# Variants of a minibinder against ribonuclease H

The target was ribonuclease H from Rhodobacterales: MKNSHITIHTDGSCKGNPGPGGYGAVIRHHENGAEIEKRSLSGGAASTTNNRMEMTAALQGLRQIKRDETTPITVISDSQILIRGMNEWITNWQAKGWRKAKGKGVINDDIWKELLEVSKGLNVQWKWVRGHDGDACNEEAHDLAYAAARKAT

The starting minibinder was: MKLLAEREEVIKVNGKTAKTKLTYFEKDGKKWAVFEYLFDNLTNGRLELSSNSPNFKEKFFENLFRFLSDVDEDFAKEAIRKYYDFLD

Backbone model:
Amino acid sequence: MKNSHITIHTDGSCKGNPGPGGYGAVIRHHENGAEIEKRSLSGGAASTTNNRMEMTAALQGLRQIKRDETTPITVISDSQILIRGMNEWITNWQAKGWRKAKGKGVINDDIWKELLEVSKGLNVQWKWVRGHDGDACNEEAHDLAYAAARKAT
Amino acid sequence: MKLLAEREEVIKVNGKTAKTKLTYFEKDGKKWAVFEYLFDNLTNGRLELSSNSPNFKEKFFENLFRFLSDVDEDFAKEAIRKYYDFLD
């Protein structure tokens, strides 16, 4: 019996809001308790926001997954906005045409829409972790994001 | 870490220039490939893959194409063309 899962640790970093920023994602494929494959990616932009980088990390990480992948995936982030957005808010945003109560558009709806599209057909769970307090693997994603942000100046 | 190969290319697409580098090495008993770019002097990125799979080359370039297409699809195509024989 094969016990397979994929983890995607994600983080964003931004110097200013807006300002130079970066994202990092670390993808690990586990089988029967062993890491059989690891990928990492990062990227930076000269003018962005922390929330956009946090969301982009998850988007870019999921884009590396094959569309027909059936292995369960856990996306791990210390971003409350990302995790609650995907777990709690996104269904209502879709139902209301991406408008909030006063008719204003959902901030970053361009990225939210892409996250929905990339997640279609995948078995994705969204897990929040406290930053700097319990997930050493998330520190690797943070270091990638930080390095990318520094290169973006 | 044992360096196996390294190549740099300057790629021009749609009036824009990308500086790129692909590095192939062994570390901790595994093969590693790292692709880095600076596109239009504005955006940077880095993709790293480590695997013991016999399909390492195909996996790497499949991931690279997806990664770079978000930046610019013509850049992604040209990067594959310039580097495809590198991991042979």
């Amino acid at each position: 019996m094969k016990n397979s899962h994929i983890t995607i640790h994600t983080d964003g970093s931004c110097k200013g809001n807006p300002g130079p920023g970066g994202y990092g994602a670390v993808i690990r494929h586990h089988e029967n308790g062993a890491e059989i494959e690891k990928r990492s990616l990062s990227g930076g932009a000269a003018s962005t926001t922390n929330n956009r980088m946090e969301m982009t990390a998850a988007l870019q990480g999921l884009r590396q997954i094959k569309r027909d992948e059936t292995t369960p995936i856990t996306v791990i982030s210390d971003s409350q906005i990302l995790i609650r957005g995907m777990n709690e808010w996104i269904t209502n945003w879709q139902a209301k045409g991406w408008r909030k109560a006063k008719g204003k558009g959902v901030i970053n709806d361009d990225i939210w829409k892409e996250l929905l599209e990339v997640s279609k057909g995948l078995n994705v769970q969204w897990k929040w972790v406290r930053g700097h307090d319990g997930d050493a693997c998330n520190e690797e994603a943070h270091d990638l994001a930080y390095a990318a942000a520094r290169k973006a100046t | 870490m044992k360096l196996l190969a390294e190549r740099e290319e300057v790629i021009k697409v749609n009036g824009k220039t990308a500086k790129t580098k692909l590095t192939y090495f062994e570390k901790d008993g595994k093969k590693w490939a790292v692709f880095e770019y600076l596109f239009d002097n504005l955006t940077n990125g880095r993709l790293e893959l480590s695997s013991n799979s016999p399909n390492f080359k195909e996996k790497f370039f499949e991931n690279l194409f997806r990664f770079l297409s978000d930046v610019d699809e013509d850049f992604a195509k040209e990067a594959i063309r310039k580097y495809y024989d590198f991991l042979d």

All structures and binding effects described here came from computation, not measurement.

## Asn44Thr + Asn63Gln

Asn44Thr + Asn63Gln was predicted to impair binding relative to the starting design, which remained the reference. Thr44 kept the backbone pairing with target Gly44 but lost asparagine's hydrogen bonds to the backbone of target Gly44 and Ala148, and its packing against Lys151. Gln63 still bonded to target Arg39, suggesting that the cost lay at position 44.

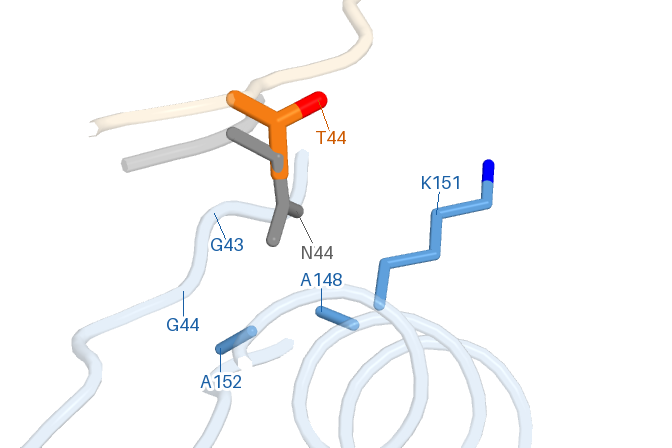
Asn44Thr near target Gly44, Ala148 and Lys151, with the old side chain gray, the new orange and target residues blue. Dashes in these pictures mark polar contacts in a single prediction; only those that persist from model to model count as bonds in the text.

## Glu48Tyr + Asn63Glu

According to the model, Glu48Tyr + Asn63Glu greatly diminished binding. Tyr48 added packing against target Ser40. Glu63 turned a hydrogen bond with target Arg39 into a salt bridge but lay near target Glu37, whose repulsion may have outweighed it.

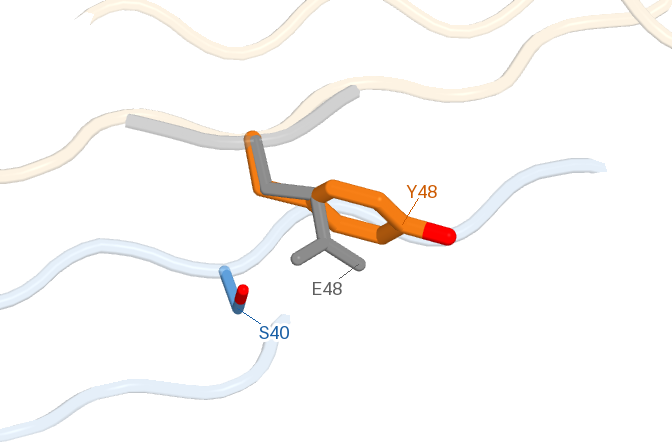
Glu48Tyr beside target Ser40.

## Leu49His + Asp70Pro

With Leu49His + Asp70Pro, predicted binding improved, and the variant became the reference. His49, on the binder's fourth strand, retained leucine's packing and added a hydrogen bond to target Glu37. Pro70, in the first helix, still rested against target Arg63 but surrendered the salt bridge to it and a hydrogen bond to target Gln60. Neither mutation could be credited alone.

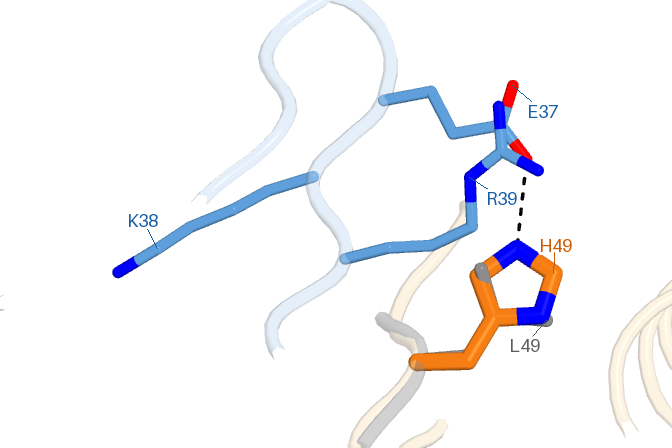
Leu49His beside target Glu37, Lys38 and Arg39.

## His49Arg + Asn63Ala

The effect of His49Arg + Asn63Ala was to lower predicted affinity. Arg49 formed a salt bridge with target Glu37, but both positions largely lost contact with target Arg39. The binder also docked differently, complicating any local explanation.

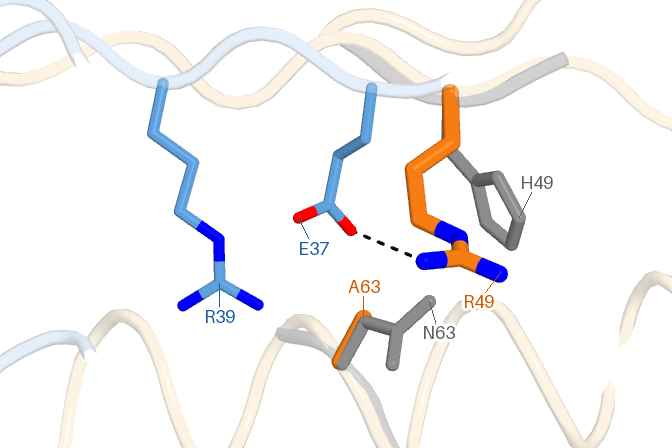
His49Arg + Asn63Ala near target Glu37 and Arg39, with the old binder overlaid on the new pose.

## His49Leu + Asn63Ala

His49Leu + Asn63Ala was a predicted gain and became the reference. Leu49 and Ala63 gave up hydrogen bonds to target Glu37 and Arg39, respectively, while preserving the packing. Ala63 was shared with the preceding variant, so leucine outperformed arginine at 49, perhaps because it placed no positive charge beside target Arg39.

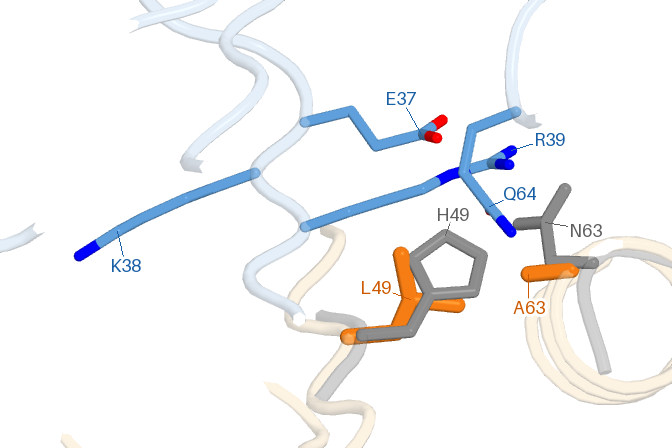
His49Leu + Asn63Ala near target Glu37, Arg39 and Gln64.

## Asn44Phe + Pro70Ala

Asn44Phe + Pro70Ala brought a predicted impairment. Phe44 spread across target Gly43, Gly44, Ala148, Lys151 and Ala152, but could not supply asparagine's side-chain hydrogen bonds. Ala70 kept proline's contact with target Arg63.

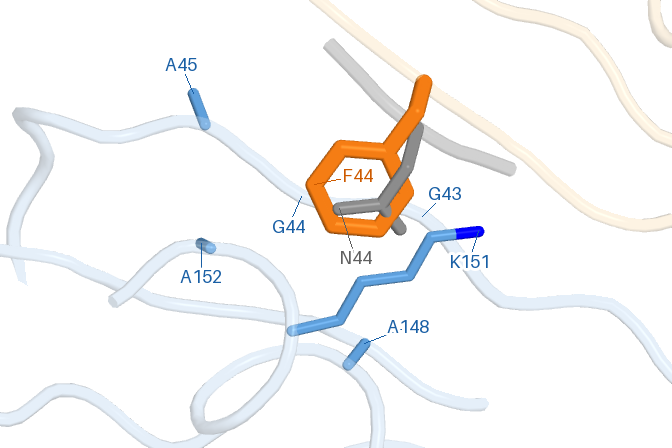
Asn44Phe among target Gly44, Ala148, Lys151 and Ala152.

## Arg46Leu + Leu49Phe

In the model, Arg46Leu + Leu49Phe had little effect on binding. Position 46 still paired with target Ser42 through its backbone, and Phe49 covered target Glu37 and Arg39 as leucine had.

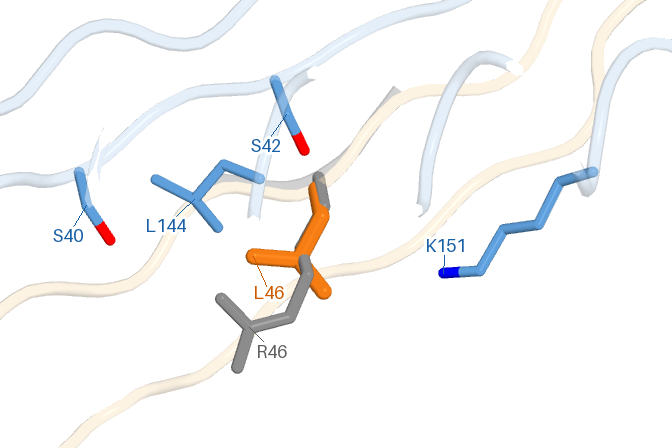
Arg46Leu near target Ser40, Ser42 and Leu144.

## Leu42Lys + Lys59Arg

With Leu42Lys + Lys59Arg, predicted binding held. Binder position 42 only grazed the target with either side chain. Arg59 preserved the salt bridge to target Glu37 and added packing, possibly offset by the nearby charge of target Arg39.

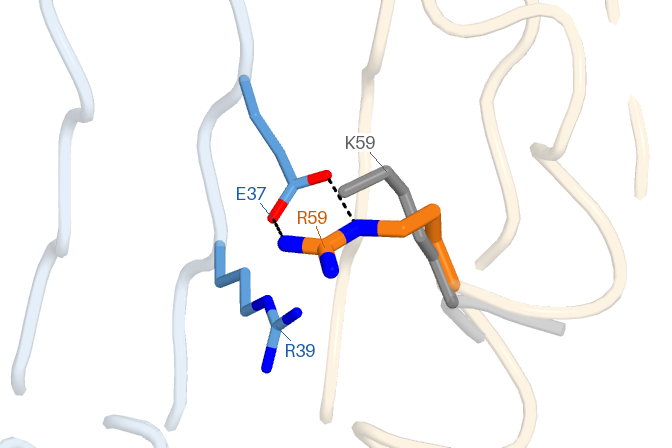
Lys59Arg near target Glu37 and Arg39.

## Asn44Ile + Pro70Ala

Asn44Ile + Pro70Ala lowered computed affinity. Like phenylalanine, Ile44 traded hydrogen bonds to the target backbone for nonpolar contact with target Ala148 and Ala152. Covering backbone polar groups without bonding to them can be costly, although both variants also carried Pro70Ala and lost Leu49's contact with target Glu37.

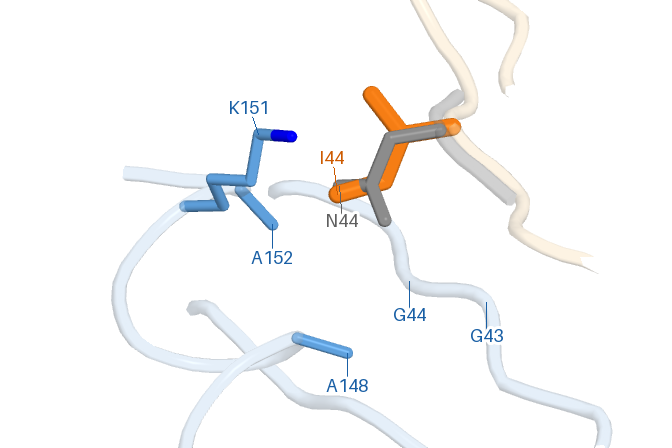
Asn44Ile among target Gly44, Ala148, Lys151 and Ala152.

## Arg46Met + Pro70Gln

Arg46Met + Pro70Gln was neutral for predicted binding. Met46 gained contact with target Ser40, and Gln70 reached target Gln60 as well as Arg63, while binder Asn44 lost its packing against target Gly44.

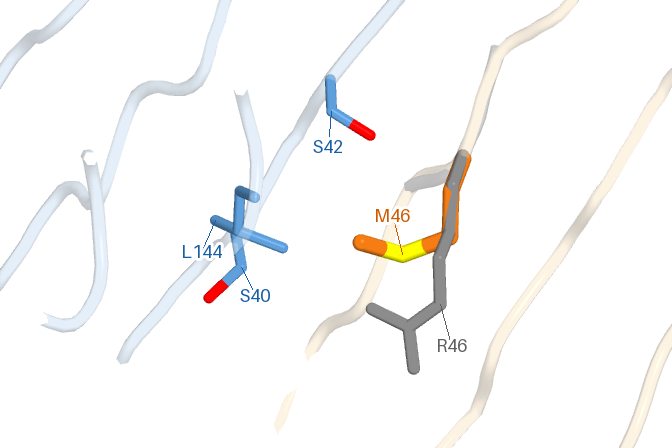
Arg46Met near target Ser40, Ser42 and Leu144.

## Leu49Gln + Arg66Asp

Leu49Gln + Arg66Asp came out about even in the prediction. Gln49 left target Glu37 and formed hydrogen bonds to target Arg39 and the Lys38 backbone. These may have compensated for Asp66, which lost most of arginine's contact with target Arg63, Gln64 and Lys66.

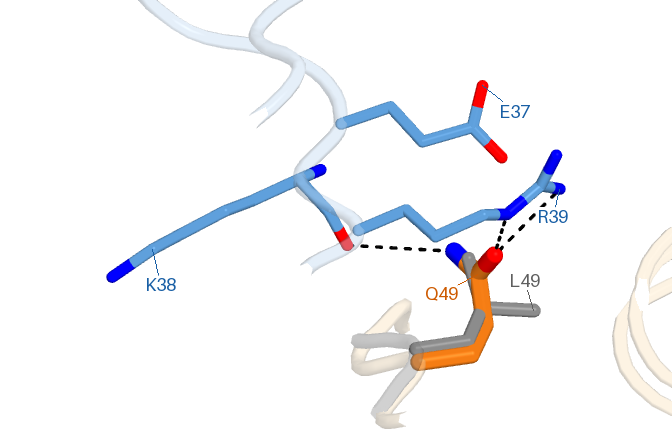
Leu49Gln beside target Glu37, Lys38 and Arg39.

## Lys59Ile + Glu62Lys

By the model's account, Lys59Ile + Glu62Lys hardly altered binding. Ile59 gave up the salt bridge to target Glu37, and binder position 62 made no lasting contact before or after. The bridge appeared dispensable, as surface ion pairs often are.

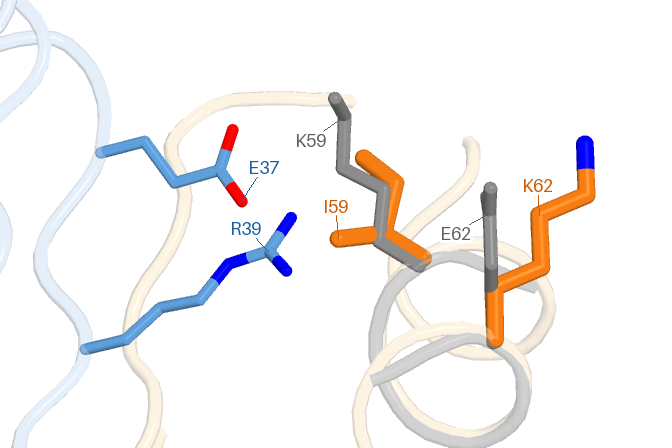
Lys59Ile + Glu62Lys with target Glu37 and Arg39.

## Thr43Ala + Lys59Asp

With Thr43Ala + Lys59Asp, predicted binding improved, giving a new reference. The local contacts did not explain this: binder position 43 scarcely met the target, and Asp59 replaced attraction to target Glu37 with a like charge. Gains elsewhere may have helped, as binder Lys30 paired with target Glu35, Ser51 met target Glu37, and Arg66 bonded to the backbone of target Arg63.

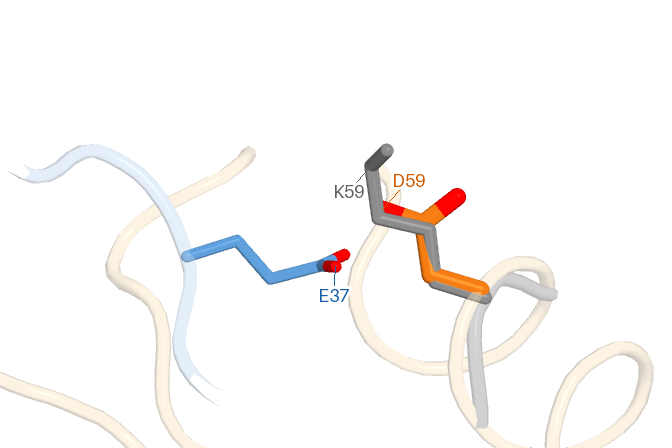
Lys59Asp beside target Glu37.

## Arg46Met + Phe86Leu

Arg46Met + Phe86Leu raised predicted affinity and was carried forward. Met46 again added packing against target Ser40, while position 86, in the binder's second helix, made no stable target contact. Binder Glu36 gained a salt bridge to target Lys151, Leu42 contact with target Ala152, and Phe67 a backbone hydrogen bond to target Gln60. Because Arg46Met had earlier been part of a neutral pair, the gain could not be assigned to it alone.

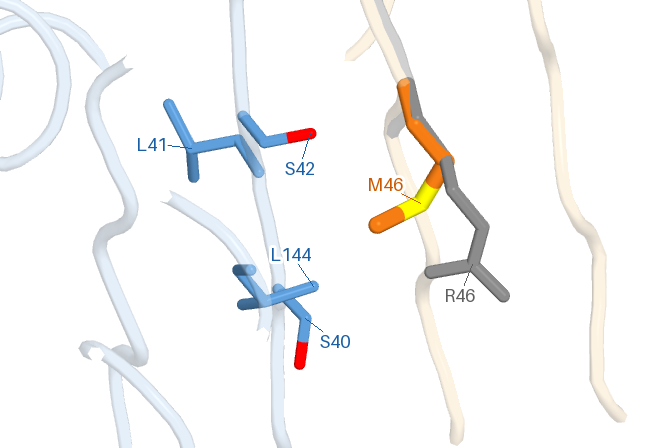
Arg46Met near target Ser40, Leu41, Ser42 and Leu144.

## Met46Lys + Arg66Ile

Met46Lys + Arg66Ile was computed to be binding-neutral. Lys46 lost the packing against target Ser40 but kept the strand pairing. Ile66 lay against target Arg63 and Gln64 as arginine had, suggesting that this contact needed no charge.

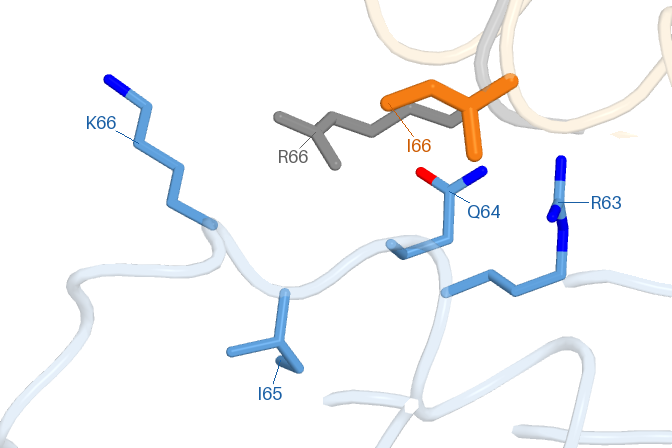
Arg66Ile near target Arg63, Gln64, Ile65 and Lys66.

## Met46Gln + Ala63Leu

Met46Gln + Ala63Leu caused a large predicted impairment. Gln46 lost contact with target Ser40, a loss tolerated with lysine. Leu63 added packing against target Gln64, but binder Glu36, Leu47 and Arg66 each lost an interaction. The bulkier side chain at 63 may have disturbed the binder's seating.

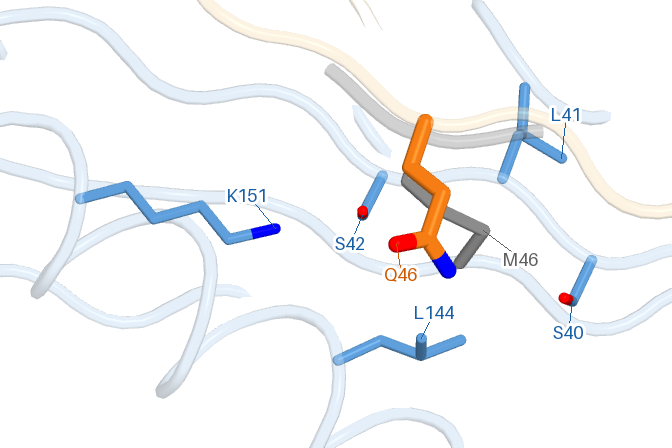
Met46Gln near target Ser40, Ser42 and Leu144.

## Gly45Thr + Leu49His

The model indicated that Gly45Thr + Leu49His diminished binding. Thr45 gained packing against target Gly43, while neighboring Asn44 lost its backbone pairing with target Gly44. His49 exchanged packing against target Arg39 for a hydrogen bond. Since histidine had featured in an earlier gain, crowding by threonine seemed the likelier cause.

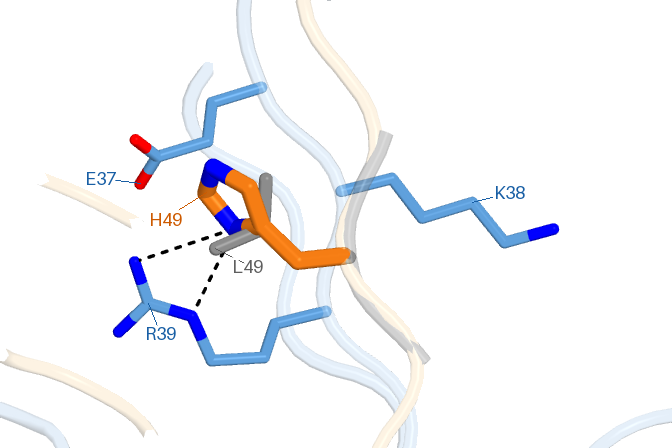
Leu49His beside target Glu37, Lys38 and Arg39.

## Met46Ser + Ser50Gln

With Met46Ser + Ser50Gln, modelled binding held. Ser46 lost packing against target Ser40, and Gln50 gained it against target Lys38. Both kept their backbone hydrogen bonds, which may explain the tolerance.

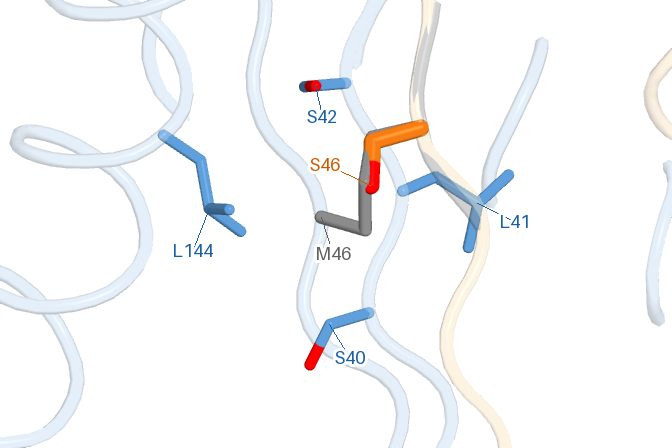
Met46Ser near target Ser40, Ser42 and Leu144.

## The final design and the target's preferences

The best design was the reference established by Arg46Met + Phe86Leu, predicted to bind far better than the start. Altogether it carried Thr43Ala + Arg46Met + Lys59Asp + Asn63Ala + Asp70Pro + Phe86Leu.

Its sequence was: MKLLAEREEVIKVNGKTAKTKLTYFEKDGKKWAVFEYLFDNLANGMLELSSNSPNFKEDFFEALFRFLSPVDEDFAKEAIRKYYDLLD

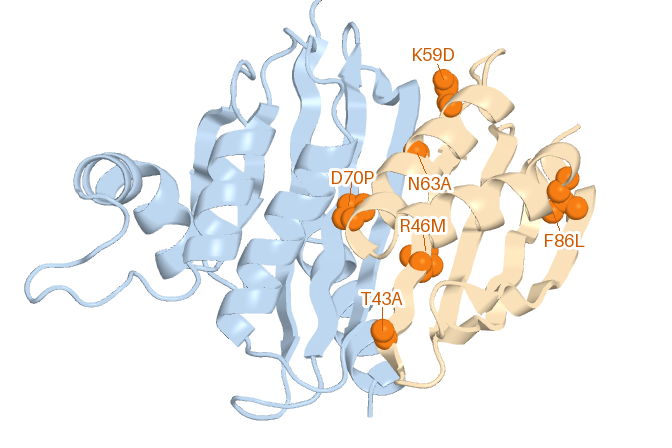
The final complex, with the target pale blue, the binder pale orange and side chains differing from the start as orange spheres.

The predictions favored a binder strand whose positions 44, 46, 48 and 50 paired, backbone to backbone, with target Gly44, Ser42, Ser40 and Lys38. Asparagine was preferred at 44, where its amide also bonded to the target backbone, with glycine beside it at 45. Position 46 accepted varied side chains. At 49, leucine suited target Glu37 and Arg39, and phenylalanine and glutamine appeared tolerable.

On the binder's first helix, the predictions favored a small Ala63 against target Arg39, Phe67 against target Leu41, and Arg66 and Pro70 against target Arg63. Salt bridges from 59 and 70 were unnecessary. They disfavored variants carrying threonine, phenylalanine or isoleucine at 44, threonine at 45, arginine at 49 and, most strongly, glutamate or leucine at 63, although the paired mutations left most individual contributions a matter of inference.